Client: My target is an SMI1/KNR4 family protein from a Bacteroidota bacterium: MKKIDFYDVGNPIIQKDIDDFEAKFNIRLPQNYKKLLLRFNGGIPSEDCIYIDGEEGSIGGFYSLTRNEALLENAITDFQLIEDIIPKNYVPIAYDAFGNPYCISIDKKNYGEIFCWFLDTGDEEGIFVANTLEEFLGGEI

The starting binder is this nanobody: QVQLVESGGGLVQAGGSLRLSCAASGFTYPPRIMAWYRQAPGKEREWVAAIIPYYGTLKYADSVKGRFTISRDNAKNTVYLQMNSLKPEDTAVYYCYVFARLFYWGQGTQVTVSA

Predicted structure:
């Protein structure tokens, strides 16, 4: 399995930045996602093609702890608090070309699985995308 | 391309009122959320109030419920924050924020509430 690569990456962060974020939102992020944040802090995967229910989708980019245009904090606040359409146990981590969020589960029953919420369809539930973040990205982190 | 311009900040005594305005322009996609955030010195930026234009839904942080009112000009993408019964703890830079596929921020306007 090949190593993943990203471009247009965010500013470097350290483990303390992630620890502070987890404390603020009272969540425990999956270790593989925290590794991704430490490596790239957002950005766009070089291989951005994925499949959802047999149909082609794309990854537009990952939310960043520091990039104002794509702040992870805003995605959580917008989707989980303001709109209240994504449950707190599904953390938005990335988005497609249309701004639909890809979320990673922190629920014990499906921990680390990837789901997508298609905002324009009015779907109340996420659509399963991948079993793991590595599968979602098509490579090793 | 996208511009968010805040106005209406200033100095006011506790118990007073201020009205903030945000003129939003240059969006390709319709706004999904229009909101106000604030950041006090040495603190994290925090959400204050939001409108969800599609539903007309208004949302408020607990700390401002009953004192602040968010509204929108139906003819333009201009959002307002009416702030009444101001307290010294409301002192902050207030930021206009729009979610419209991506996240957009204004430059902020200072609100200072003296005891």
């Amino acid at each position: 399995m090949k190593k993943i690569d990203f471009y247009d990456v965010g500013n470097p962060i350290i483990q303390k930045d992630i620890d502070d974020f987890e404390a603020k939102f009272n969540i425990r992020l999956p270790q593989n996602y925290k590794k991704l944040l430490l490596r790239f802090n957002g950005g766009i995967p070089s291989e951005d093609c994925i499949y959802i229910d047999g149909e082609e989708g794309s990854i537009g980019g990952f939310y960043s702890l520091t990039r104002n245009e794509a702040l992870l904090e805003n995605a959580i606040t917008d989707f989980q608090l303001i709109e209240d359409i994504i449950p707190k146990n599904y953390v938005p981590i990335a988005y497609d070309a249309f701004g639909n969020p890809y979320c990673i589960s922190i629920d014990k029953k499906n921990y680390g699985e990837i789901f997508c919420w298609f905002l324009d369809t009015g779907d109340e539930e996420g659509i399963f995308v991948a079993n793991t973040l590595e599968e979602f990205l098509g490579g090793e982190i | 391309q996208v511009q968010l311009v805040e106005s209406g900040g200033g100095l006011v005594q506790a118990g007073g009122s201020l009205r903030l305005s945000c003129a939003a322009s240059g969006f390709t996609y319709p706004p999904r959320i229009m909101a106000w955030y604030r950041q006090a010195p040495g603190k994290e930026r925090e959400w204050v109030a939001a409108i969800i234009p599609y539903y007309g839904t208004l949302k408020y942080a607990d700390s401002v419920k009953g004192r602040f009112t968010i509204s929108r000009d139906n003819a333009k993408n201009t959002v307002y924050l009416q702030m009444n019964s101001l307290k010294p703890e409301d002192t902050a830079v207030y930021y206009c924020y729009v979610f419209a596929r991506l996240f957009y921020w204004g430059q902020g306007t200072q609100v200072t509430v003296s005891a």

How does it sit?

Consultant: Every structure and outcome here is computed rather than measured. Numbering is sequential along each chain, not by an antibody scheme.

The binder's I33, W47, A50 and I52 gather around the target's helical I82, and binder R32 forms a salt bridge with the neighboring E83. In CDR3, Y97 and F99 lie against target D78, while F103 nestles among target Y63, E69, A70, L71, N74 and A75. Framework residues R45 and W105 hydrogen-bond to target N68.

Client: The first round swaps I to S at position 33, in CDR1. What happens?

Consultant: The isoleucine rests against target D78, I82 and E83. With serine, the modelled interface deteriorates. A hydrogen bond to D78 forms, but apparently cannot replace the lost packing.

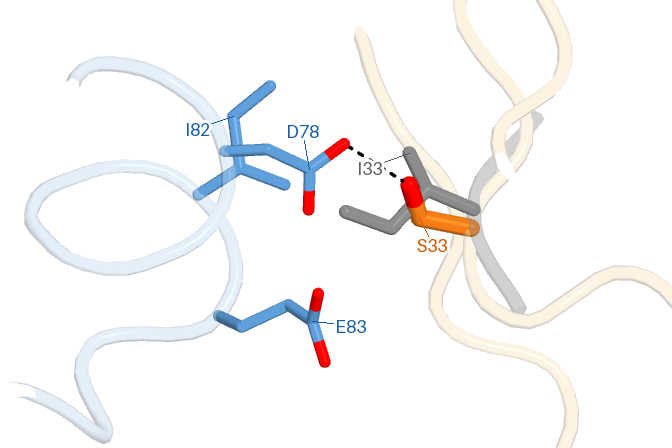
I to S at position 33, with the old side chain gray, the new one orange, and target D78, I82 and E83 blue. These views use one predicted model apiece and draw its polar contacts as dashes; the text follows the consensus of the predictions, so the two can differ.

Client: What about R to V at position 101, in CDR3?

Consultant: The arginine touches target F98 and hydrogen-bonds to the backbone of target A97. The swap improves the modelled interface, making this the current lead. Valine keeps only the F98 contact, suggesting that a compact hydrophobic group suits this aromatic neighbor and the hydrogen bond is dispensable.

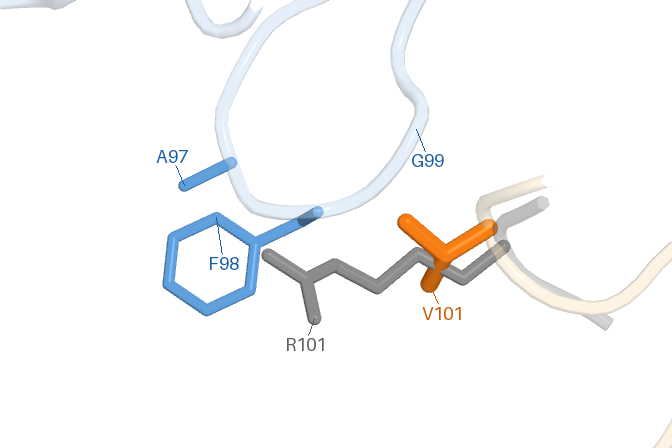
R to V at position 101, beside target A97, F98 and G99.

Client: And I to Y at position 52, in CDR2?

Consultant: The isoleucine meets target I82 and E83. Against the current lead, the modelled interface deteriorates. Tyrosine retains only E83, and binder R32 and I33 lose packing on that helix, so the bulky ring may disturb its neighbors.

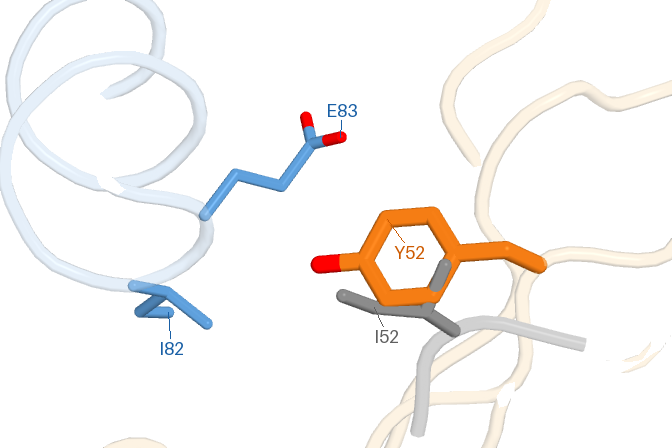
I to Y at position 52, with target I82 and E83.

Client: How does R to Q at position 32, in CDR1, fare?

Consultant: Besides its salt bridge, the arginine lies against target E83 and L119. Glutamine makes the modelled interface deteriorate. It only grazes both residues, probably because it is shorter and uncharged.

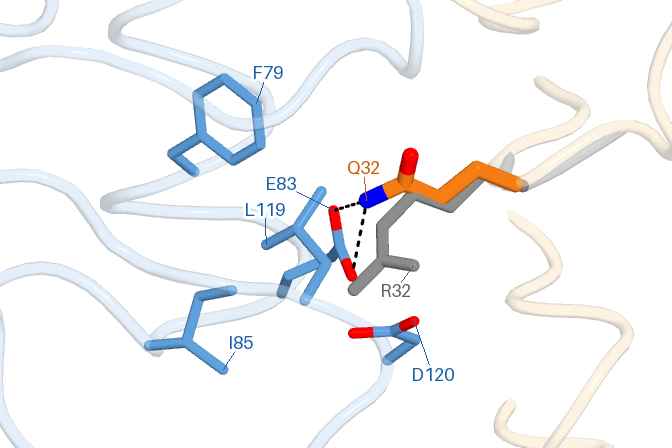
R to Q at position 32, near target E83 and L119.

Client: What does I to T at position 52 do?

Consultant: It replaces the isoleucine against target I82 and E83, and the modelled interface is essentially unchanged, so the current lead stays. Threonine hardly reaches either residue, suggesting that close packing here is optional.

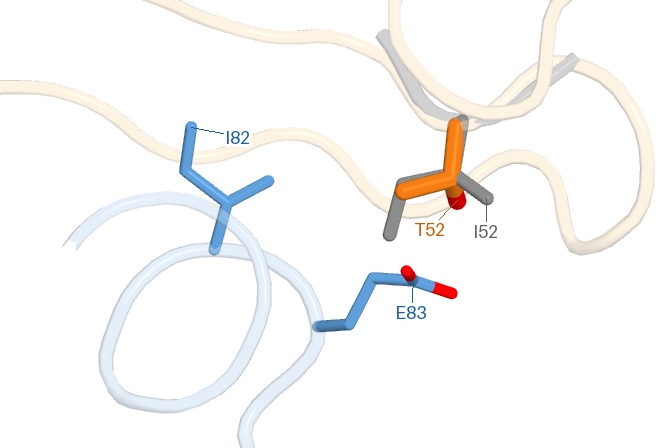
I to T at position 52, beside target I82 and E83.

Client: Next is Y to L at position 97, in CDR3.

Consultant: The tyrosine leans on target N74 and D78 and hydrogen-bonds to D78. The modelled interface deteriorates sharply. Leucine scarcely meets either residue and has no hydrogen-bonding group, a likely mismatch for this polar patch.

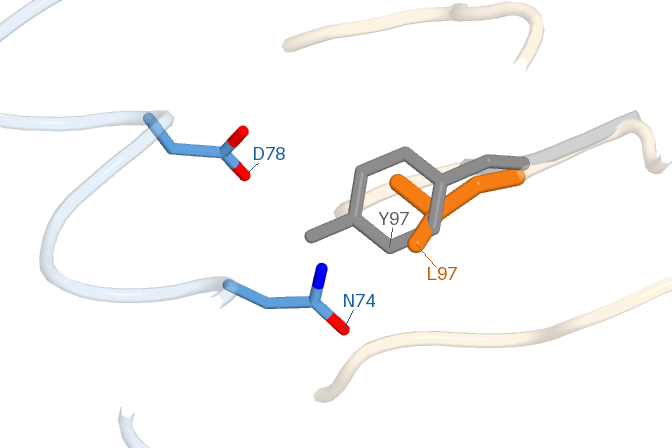
Y to L at position 97, with target N74 and D78.

Client: And R to H at position 32?

Consultant: The arginine pairs with target E83 and touches L119. In this round the modelled interface holds about level, and the current lead keeps arginine. Histidine contacts both residues and hydrogen-bonds to target E83 and D120, which may make up for the salt bridge.

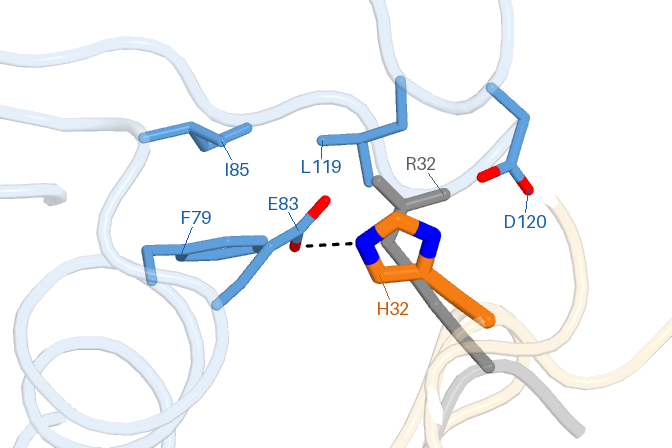
R to H at position 32, near target E83, L119 and D120.

Client: What about Y to D at position 97?

Consultant: That removes the ring lying on target N74 and D78. The modelled interface stays much the same, and the swap is not carried forward. Aspartate hydrogen-bonds to N74, while framework residues gain contacts with target K24, L71 and T77. These perhaps offset placing a negative charge near D78.

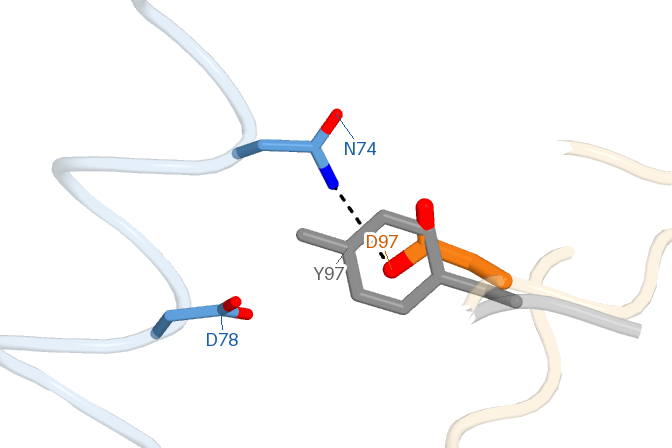
Y to D at position 97, beside target N74 and D78.

Client: How does R to S at position 32 turn out?

Consultant: The arginine spans target E83 and L119. With serine, the modelled interface deteriorates greatly. It just brushes E83 and loses L119, presumably being too short to bridge them.

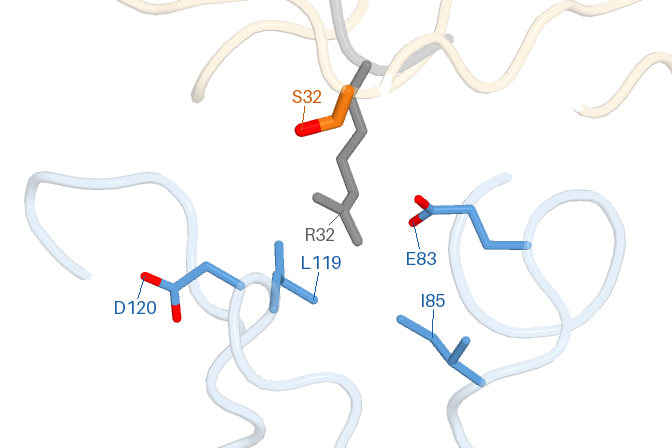
R to S at position 32, with target E83 and L119.

Client: And V to S at position 101?

Consultant: The current lead's valine sits against target F98. A large deterioration of the modelled interface follows. Serine makes only glancing contact with target F98 and G99. Both arginine and valine pack against that ring, so covering it seems to be what matters.

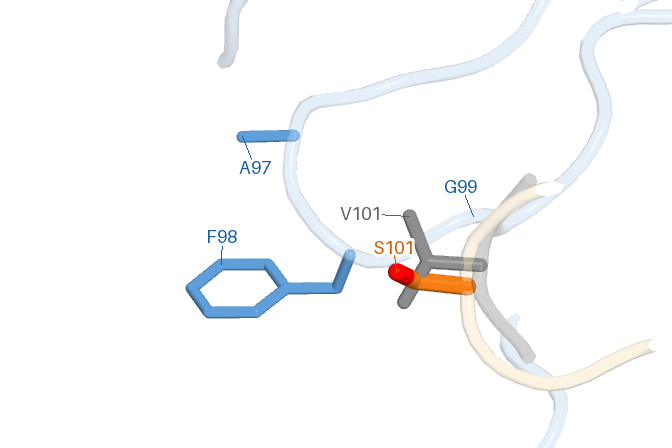
V to S at position 101, near target A97, F98 and G99.

Client: What comes of Y to E at position 97?

Consultant: The tyrosine contacts target N74 and hydrogen-bonds to D78. Here the modelled interface deteriorates. Glutamate brings like charge near D78 without aspartate's bond to N74. Taken together, the variants suggest this position needs a hydrogen bond to one of those two residues.

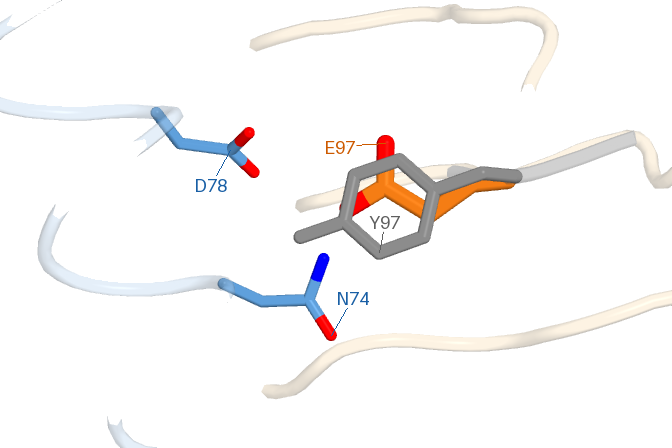
Y to E at position 97, with target N74 and D78.

Client: Then R to N at position 32?

Consultant: Arginine's partners are again target E83 and L119, and the modelled interface deteriorates with the swap. Like glutamine, asparagine only skims them, so polarity without close contact appears insufficient.

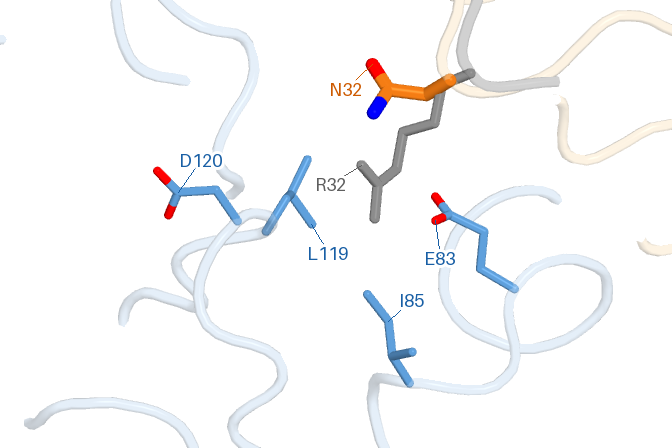
R to N at position 32, beside target E83 and L119.

Client: What about F to L at position 99, in CDR3?

Consultant: The phenylalanine presses against target D78 and F79. With leucine, the modelled interface deteriorates. It touches the same two residues, so the contacts don't explain the result.

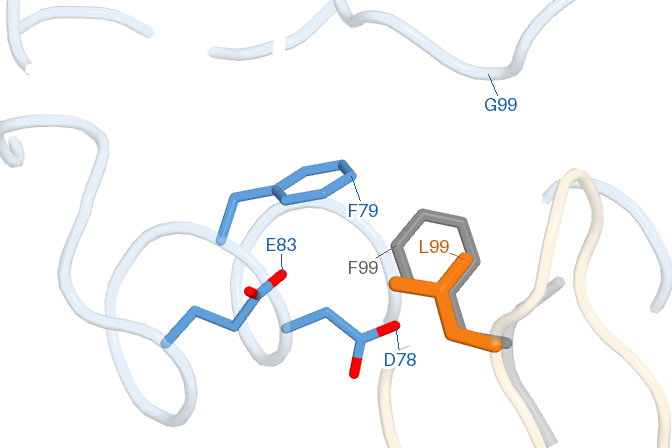
F to L at position 99, near target D78 and F79.

Client: And F to I at position 99?

Consultant: This replaces the same ring against target D78 and F79, and the modelled interface deteriorates severely. Isoleucine keeps only D78, and framework hydrogen bonds to target N68 and N74 disappear. Its branching near the backbone may fit poorly and shift the binder.

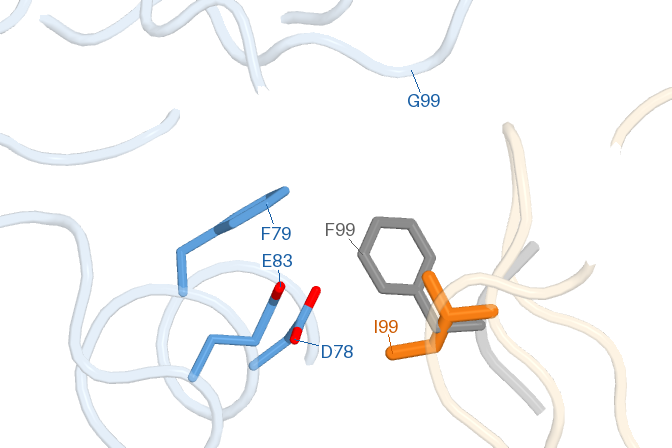
F to I at position 99, with target D78 and F79.

Client: How about R to K at position 32?

Consultant: The arginine supplies the salt bridge to target E83 and packing against L119. The modelled interface deteriorates steeply. Lysine keeps L119 but leaves E83, hydrogen-bonding to the backbone of target F98 instead. Engaging both E83 and L119, as arginine and histidine do, seems more important than positive charge alone.

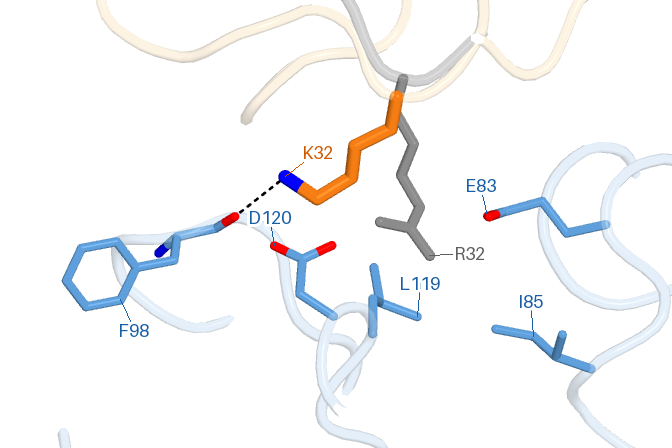
R to K at position 32, beside target E83, F98 and L119.

Client: What happens with K to Q at position 59, in CDR2?

Consultant: The lysine hydrogen-bonds to the backbone of target I82. This round sees the modelled interface deteriorate. Glutamine keeps that bond and adds packing against I82, so the contacts give no explanation. Possibly the positive charge helps near this acidic surface.

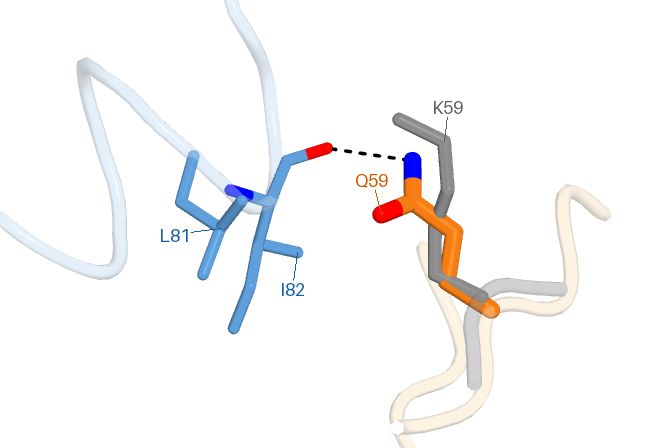
K to Q at position 59, near target L81 and I82.

Client: And F to N at position 99?

Consultant: The phenylalanine lies against target D78 and F79. With asparagine, the modelled interface improves, and this becomes the current lead. The packing gives way to a hydrogen bond with D78. That carboxylate probably prefers an amide donor, which phenylalanine, leucine and isoleucine side chains cannot offer.

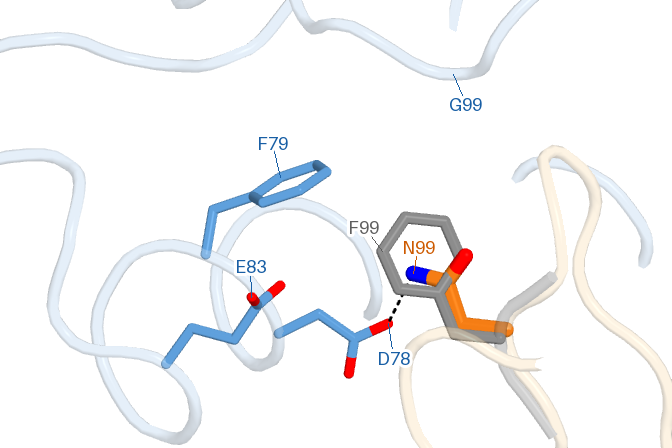
F to N at position 99, with target D78 and F79.

Client: Which design comes out best overall?

Consultant: The one carrying R to V at position 101 and F to N at position 99: QVQLVESGGGLVQAGGSLRLSCAASGFTYPPRIMAWYRQAPGKEREWVAAIIPYYGTLKYADSVKGRFTISRDNAKNTVYLQMNSLKPEDTAVYYCYVNAVLFYWGQGTQVTVSA

Its modelled interface is greatly improved over the start and is predicted with confidence.

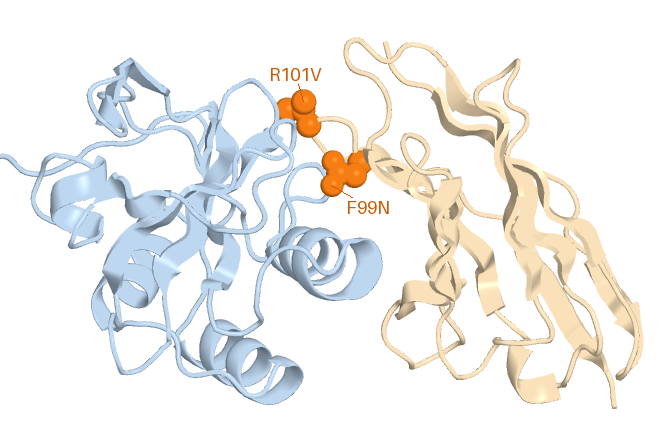
The whole final complex, with the target pale blue, the binder pale orange, and the swapped binder side chains N99 and V101 as orange spheres.

Client: So what does this target want from a binder?

Consultant: The predictions favor hydrogen-bonding partners for target N74 and D78: asparagine at binder position 99 and tyrosine at 97, where aspartate is tolerated. They favor hydrophobic packing from binder V101 on target F98, and from binder I33 on the helix bearing I82. Position 32 does best reaching both target E83 and L119, through arginine or histidine, and lysine is preferred to glutamine at 59. Binder W47, F103 and W105 also make broad contacts, though no round tests them.

The predictions disfavor serine at binder positions 33 and 101, tyrosine at 52, leucine or glutamate at 97, leucine or isoleucine at 99, and side chains at 32 that lose their hold on target E83, even positively charged lysine.